A phenylalanine set in a loop, just after three consecutive glycines, is the landmark of this site on a cupin from Caballeronia glathei. The sequence shown may be just one domain of the protein, and the binder is a 67-residue minibinder. Every structure and effect described here is computed, not measured.

Target: MQPFIVTPDEGEAVRPFGIDMRIMLTAEQTGGALAAVYAKHEPGQGPIDHVHFEQEEYFLVLEGTYEITVGDVTREVGRGALCFIPRGVVHAFRNVGTETAAMLDWSIPGGQDRYFRTIHELGAGGGFDADTIVELSRQHDTAFPAKEARE

Starting binder: EEISLSDLLSLDKEDLDYLIFIVQLFGYDVDEGDDDEDRAKSIYRALISAENPELYKFIAKYIEKKR

Computed backbone of the complex, before any changes:
């Protein structure tokens, strides 16, 4: 493994779900140990409830104010807040401020970098639809409780 | 080409369910309820306020198929 230092402007730019992201650390670079992205969210933007069964996820708030829900816990938090999402725990968050918010989002083991790149490419290619998104997400250890009944 | 509220108001419950999920996937809140008119209005508000070209393009393509 080669050491490096990277800034958000140097990370690979992707826009999964229209979210501005920079892939900062890939699973390949860490031998599969973890992956990390820098993500920016505009006011009101954030994912719906979702869950991972084989990966743990971590959020570190870098800018702005988020409302974060992990399991039964909901908090409004700002810069410096660390969020730990164990395997099997449903989570979501949203920028509840008035300015662009940002976080570092990483997962153990690595793989979210491939997921976000795949979603970005699907949107760019015009092949985006809900059934395809749900299936690709399942292939990348991501499930949406709200859509379990449709499957 | 351009999405109107009228386009969304013409959709049936199944189409509205689908588009609500799409808007939520893109990370925007929508009002949930049983009234299809309110649901269509909620989608429209999210679409107008989001400034998300990927979302707009997807919904526009979906509406075009229904015309």

Each trial makes one or more swaps in the running best, which is at first the starting binder.

## Trial 1: F21T

Problem: What does F21T, in the binder's second helix, do to predicted binding?

Solution: Predicted binding is improved, and T21 joins the running best. The phenylalanine lies against the target's I48, A130, V134 and K147. Threonine keeps only K147 but adds a hydrogen bond to the target's R150, while binder Q24 gains one to K147. A small polar side chain may suit these charged neighbours better than a ring.

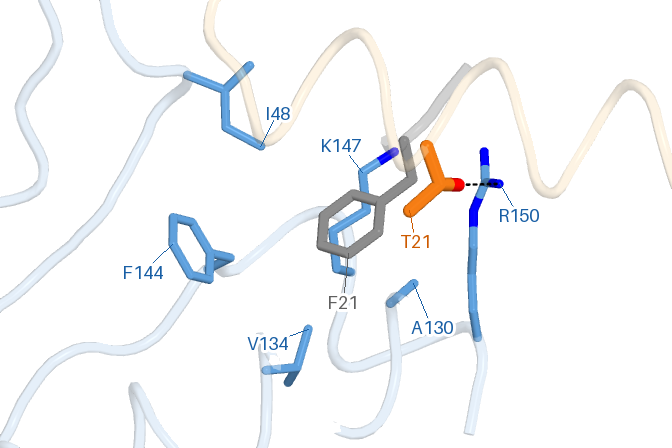
F21T near the target's I48, A130, K147 and R150, with the old side chain gray, the new one orange and target residues blue. In every panel, a dashed line is a polar contact in that particular model; the text goes by what most predictions agree on, which may be fewer bonds.

## Trial 2: F58D

Problem: How does the binder respond to F58D in its fourth helix?

Solution: Predicted binding is essentially unchanged, so F58 stays. The ring rests on the target's F128 and D129. Aspartate loses D129 but still touches F128 and hydrogen-bonds to its backbone, which may offset the lost packing.

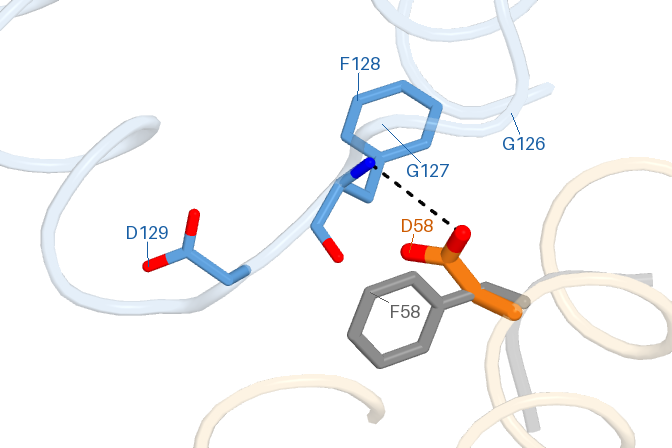
F58D beside the target's F128 and D129.

## Trial 3: L25Y

Problem: What follows from L25Y in the second helix?

Solution: Computed binding goes down, and leucine is kept. L25 sits against the target's nonpolar A130, I133 and F144. Tyrosine gives up A130 and reaches the target's F17, I48 and K147 as well. Touching more residues need not mean fitting better, and the ring may be too bulky here.

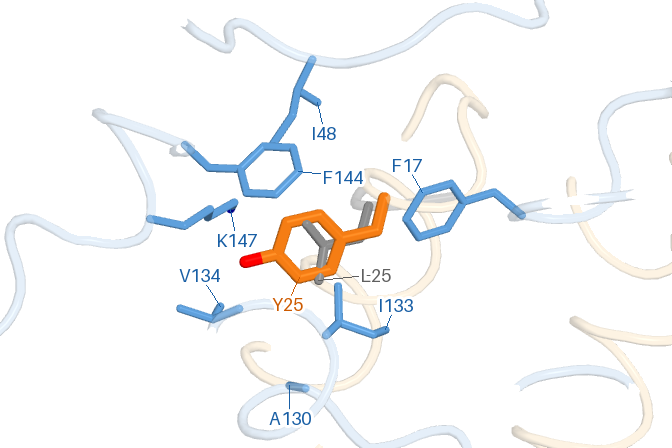
L25Y among the target's F17, I48, I133 and F144.

## Trial 4: Y28H, E54R and K57E

Problem: What happens when the loop swap Y28H is combined with E54R and K57E in the fourth helix?

Solution: Predicted binding is greatly reduced, and all three are dropped. Beforehand, Y28 hydrogen-bonds to the target's Q45, E54 forms a salt bridge with the target's R15, and K57 only grazes the surface. Afterwards the binder cannot be placed reliably. Repulsion between R54 and R15 is plausible, but no single swap can be blamed.

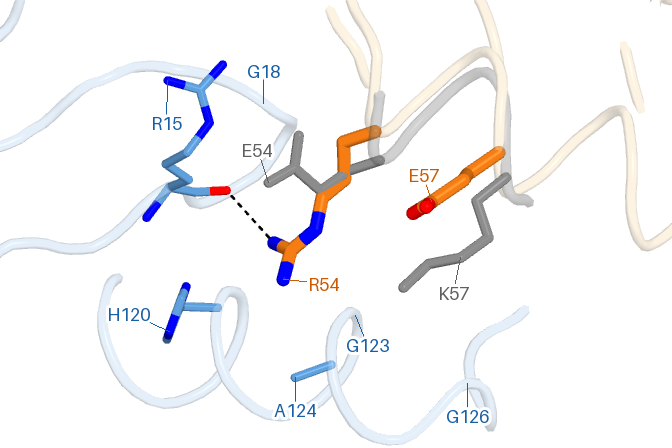
E54R and K57E near the target's R15, G18, G123 and G126.

## Trial 5: Y18N

Problem: How does Y18N, in the second helix, affect the design?

Solution: Computed binding goes up sharply, and N18 is carried forward. Tyrosine lies on the target's D129 and A130 and hydrogen-bonds to the A130 backbone. Asparagine keeps that bond with much less bulk. This may let the binder settle differently: its T21, Q24 and F58 gain packing on the target's A130, K147 and G126, respectively, although a few other contacts disappear.

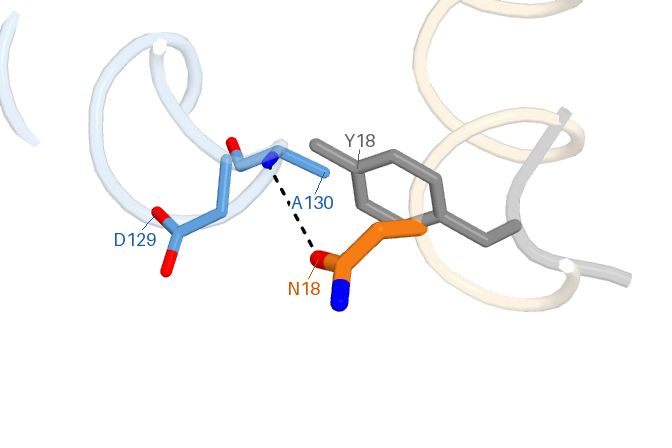
Y18N beside the target's D129 and A130.

## Trial 6: L25D

Problem: What is the effect of an acidic side chain in the second helix, through L25D?

Solution: The swap is predicted to diminish binding severely and is discarded. Leucine nestles against the target's I133 and F144, whereas aspartate leaves no dependable model of the complex. Burying a charge against this oily patch is probably costly.

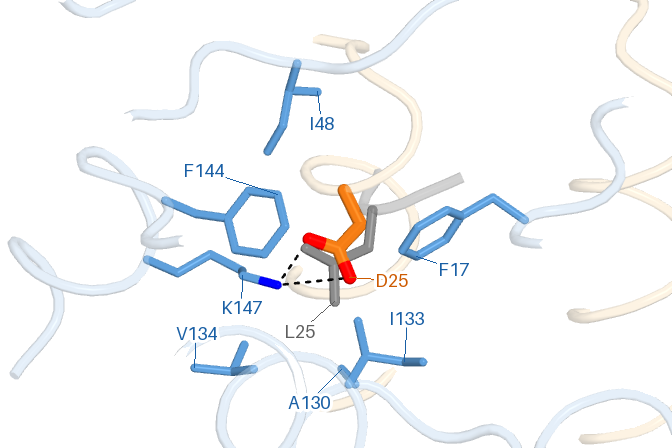
L25D near the target's I133 and F144.

## Trial 7: N52Q

Problem: What comes of lengthening a binder loop residue with N52Q?

Solution: Predicted binding is reduced, so N52 remains. Asparagine hydrogen-bonds to the backbone of the target's F17. Glutamine, one carbon longer, bonds to the backbone of the target's G18 instead and leans on that residue. The shorter amide seems to have the more suitable reach.

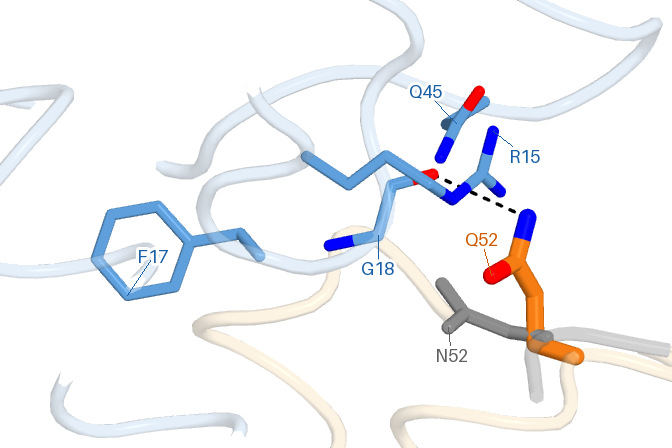
N52Q beside the target's F17 and G18.

## Trial 8: L25I

Problem: How does the design fare with leucine's isomer, in L25I?

Solution: Computed binding holds about level, and the running best keeps leucine. Isoleucine retains the target's I133 and F144 and adds F17. Its matching size and nonpolar character probably make it a workable substitute.

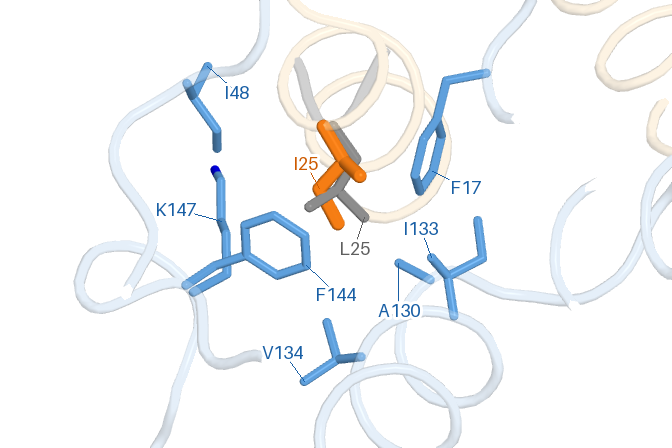
L25I among the target's F17, I133 and F144.

## Trial 9: Y28F

Problem: What does removing a hydroxyl with Y28F do in the loop after the second helix?

Solution: Computed binding goes down, and Y28 stays. Tyrosine now only brushes the target's Q45, while phenylalanine presses against it. Elsewhere, binder N52 moves its hydrogen bond from the target's F17 to G18, and binder Q24 loses packing on K147. These shifts may matter, but the local contacts do not explain the drop.

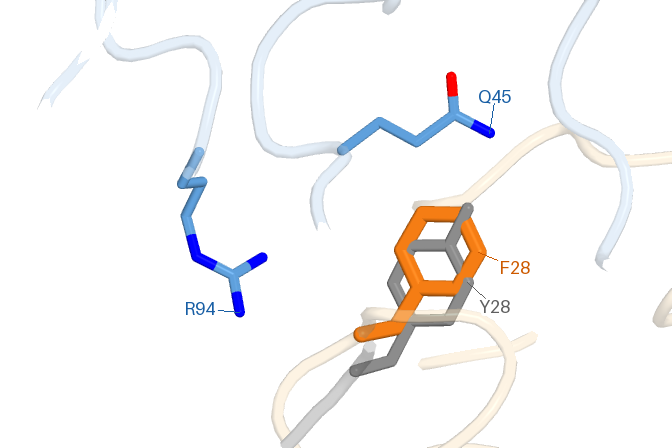
Y28F near the target's Q45 and R94.

## Trial 10: N52D

Problem: How does trading an amide for an acid, with N52D, change the prediction?

Solution: Predicted binding is much reduced, and the swap is rejected. The hydrogen bond to the target's F17 backbone disappears, leaving aspartate in faint contact with the target's G18 and Q45. Asparagine can donate a hydrogen bond to a backbone carbonyl and charged aspartate cannot, which may be the reason. A salt bridge gained between binder D29 and target R94 does not make up the loss.

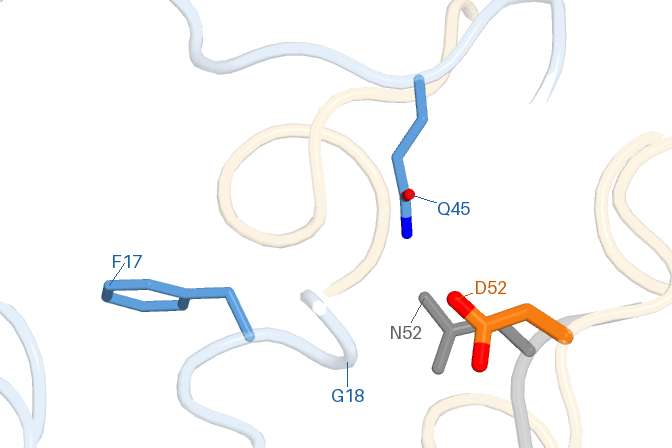
N52D near the target's F17, G18 and Q45.

## Trial 11: E54D

Problem: What results from shortening an acid in the fourth helix with E54D?

Solution: The swap is predicted to boost binding, and D54 enters the running best. Both acids form a salt bridge with the target's R15 and touch its G18. The contacts barely distinguish them, though the shorter side chain may hold the charge in place with less loss of freedom.

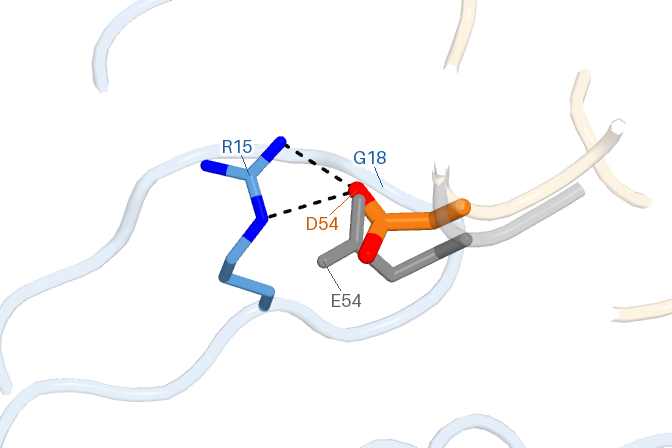
E54D beside the target's R15 and G18.

## Trial 12: L25F

Problem: Where does L25F leave the design?

Solution: Computed binding goes down steeply, so leucine stays. The ring adds the target's F17 and I48 to I133 and F144, but binder F58 loses its packing on the target's G123 and G126. As with tyrosine, extra bulk may push the binder out of position. The contacts leave it unclear why phenylalanine costs more.

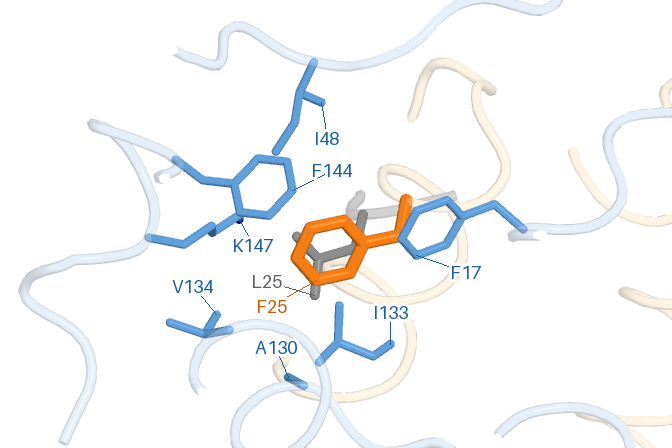
L25F among the target's F17, I48, I133 and F144.

## Trial 13: F58Q

Problem: What happens with F58Q in the fourth helix?

Solution: Predicted binding is strongly reduced, and F58 is retained. By now the ring covers the target's G123, G126, G127, F128 and I133, and its backbone hydrogen-bonds to that of G127. Glutamine touches only G123 and F128, bonding to both backbones. Aspartate was tolerated when F58 had fewer partners, so the ring may have become important only as the interface shifted.

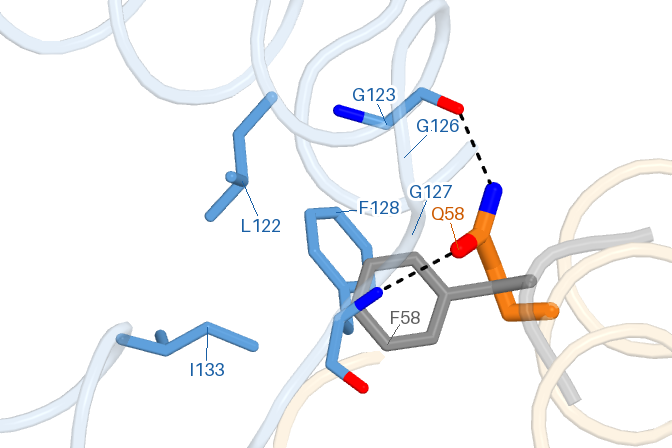
F58Q near the target's G123, G126, G127 and F128.

## Trial 14: D54G

Problem: How does the design respond when D54G removes a side chain?

Solution: The swap is predicted to diminish binding markedly and is not kept. Aspartate pairs with the target's R15 and touches its G18, while glycine makes no lasting contact. Losing the salt bridge is a likely cause, and glycine may also loosen the helix.

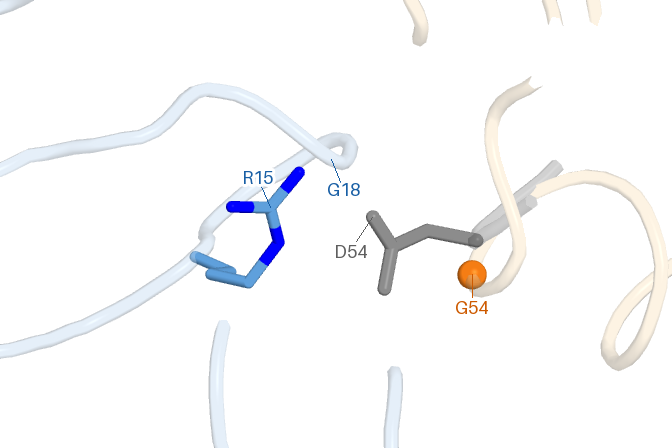
D54G near the target's R15 and G18.

## Trial 15: K41E

Problem: What does the charge reversal K41E do in the third helix?

Solution: Predicted binding is about the same, and K41 stays. Neither side chain makes lasting contact with the target, which probably explains the indifference.

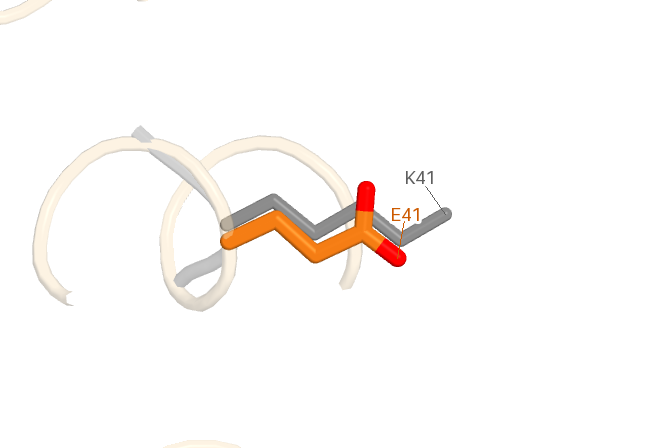
K41E, with no target residue close enough to be drawn.

## Trial 16: Q24E

Problem: What is the effect of adding a charge to the second helix with Q24E?

Solution: Computed binding hardly moves, so Q24 remains. Glutamine hydrogen-bonds to the target's K147 and lies against it, and glutamate replaces both contacts with a salt bridge. The two ways of engaging this lysine appear about equivalent.

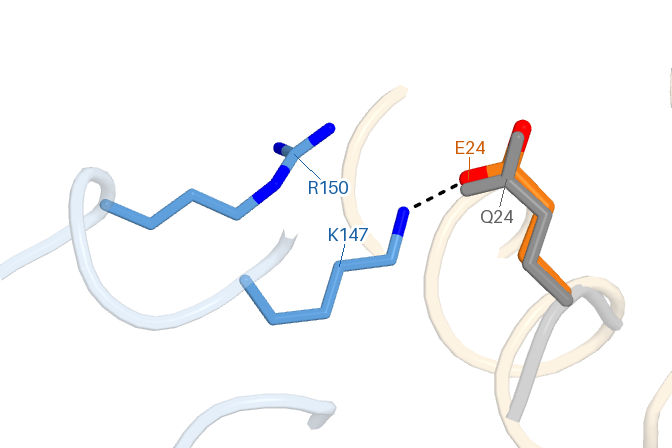
Q24E near the target's K147 and R150.

## Trial 17: F26Y, L47I and F58Y

Problem: How do F26Y, L47I and F58Y, in the second, third and fourth helices, act together?

Solution: Predicted binding is improved, and all three are carried forward. Position 26 rests on the target's F17 before and after, and position 47 has no lasting target contact with either residue. Y58 keeps most of phenylalanine's contacts, trades the target's I133 for L122, and adds a hydrogen bond to the F128 backbone. That bond may help, but the gain belongs to the set, since none of these swaps is tried alone.

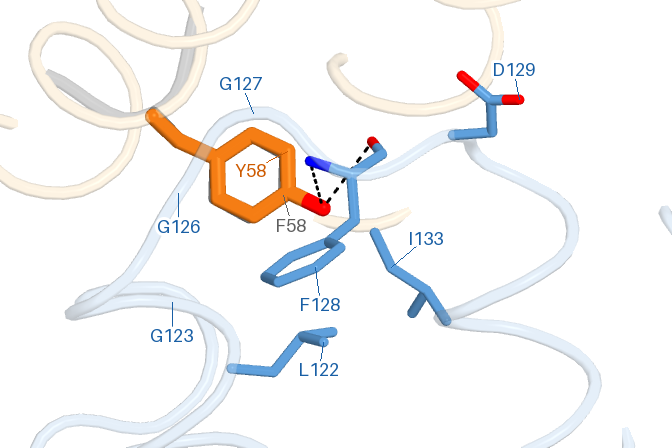
F58Y near the target's L122, G123, G126, G127 and F128.

## Trial 18: K65R

Problem: What follows from K65R, near the end of the fourth helix?

Solution: Predicted binding is effectively unchanged, and lysine is kept. Both side chains hydrogen-bond to the backbone of the target's G126 and touch G127. Arginine also reaches F128, to no evident benefit.

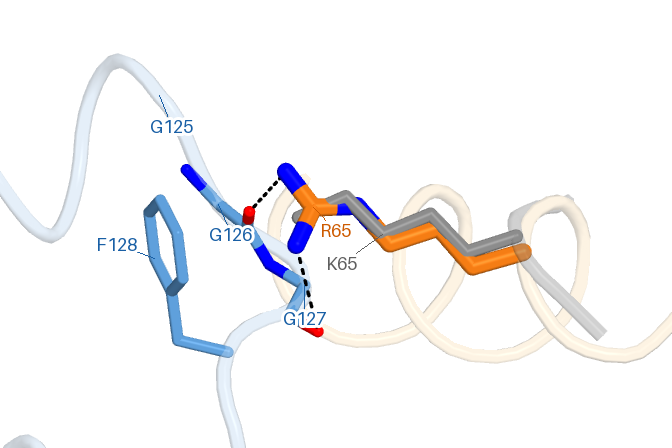
K65R beside the target's G126, G127 and F128.

## Trial 19: L25A

Problem: What does a smaller nonpolar side chain do, in L25A?

Solution: Computed binding goes down heavily, and L25 stays. Leucine spans the target's I133 and F144, but with alanine no reliable bound arrangement emerges. A lone methyl group is probably too small to cover this patch.

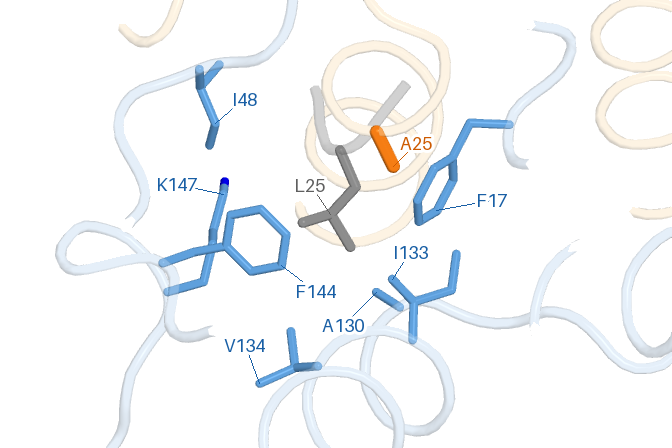
L25A near the target's I133 and F144.

## The overall best

The best design comes from trial 17 and carries Y18N, F21T, F26Y, L47I, E54D and F58Y. Its predicted binding is greatly improved over the start, and its interface is modelled with confidence.

Final binder: EEISLSDLLSLDKEDLDNLITIVQLYGYDVDEGDDDEDRAKSIYRAIISAENPDLYKYIAKYIEKKR

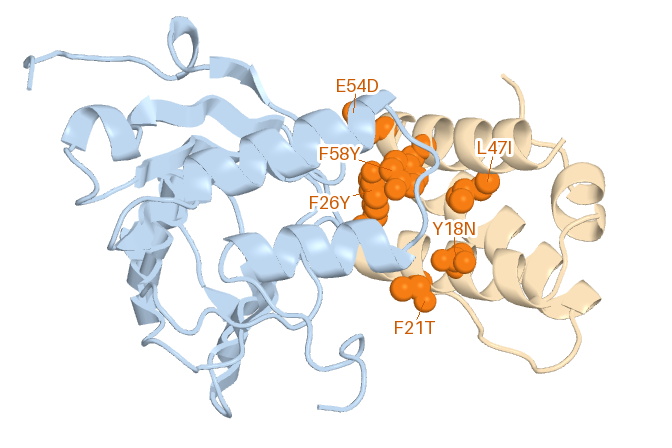
The whole final complex, with the target pale blue, the binder pale orange and side chains that differ from the start as orange spheres.

## What this target wants

The predictions favor a medium-sized aliphatic side chain, leucine or isoleucine, at binder position 25, against the target's I133 and F144. Along the same helix, they prefer small polar residues to rings at 18 and 21, near the target's A130. Position 24 accepts glutamine or glutamate opposite the target's K147, and an aromatic at 26 rests on its F17.

On the binder's other contact surface, the predictions favor asparagine at 52 for the target's F17 backbone and a short acid at 54 for its R15. In the later designs they favor an aromatic at 58 over the target's glycine-rich stretch and F128, where binder K61, Y62 and K65 also sit.

The swaps to avoid, by these predictions, are a ring, an acid or alanine at 25, phenylalanine at 28, glutamine or aspartate at 52, glycine at 54 and glutamine at 58. Extra contacts alone are a poor guide, and side chains matched in size and chemistry to their patch of the target fare best in the models.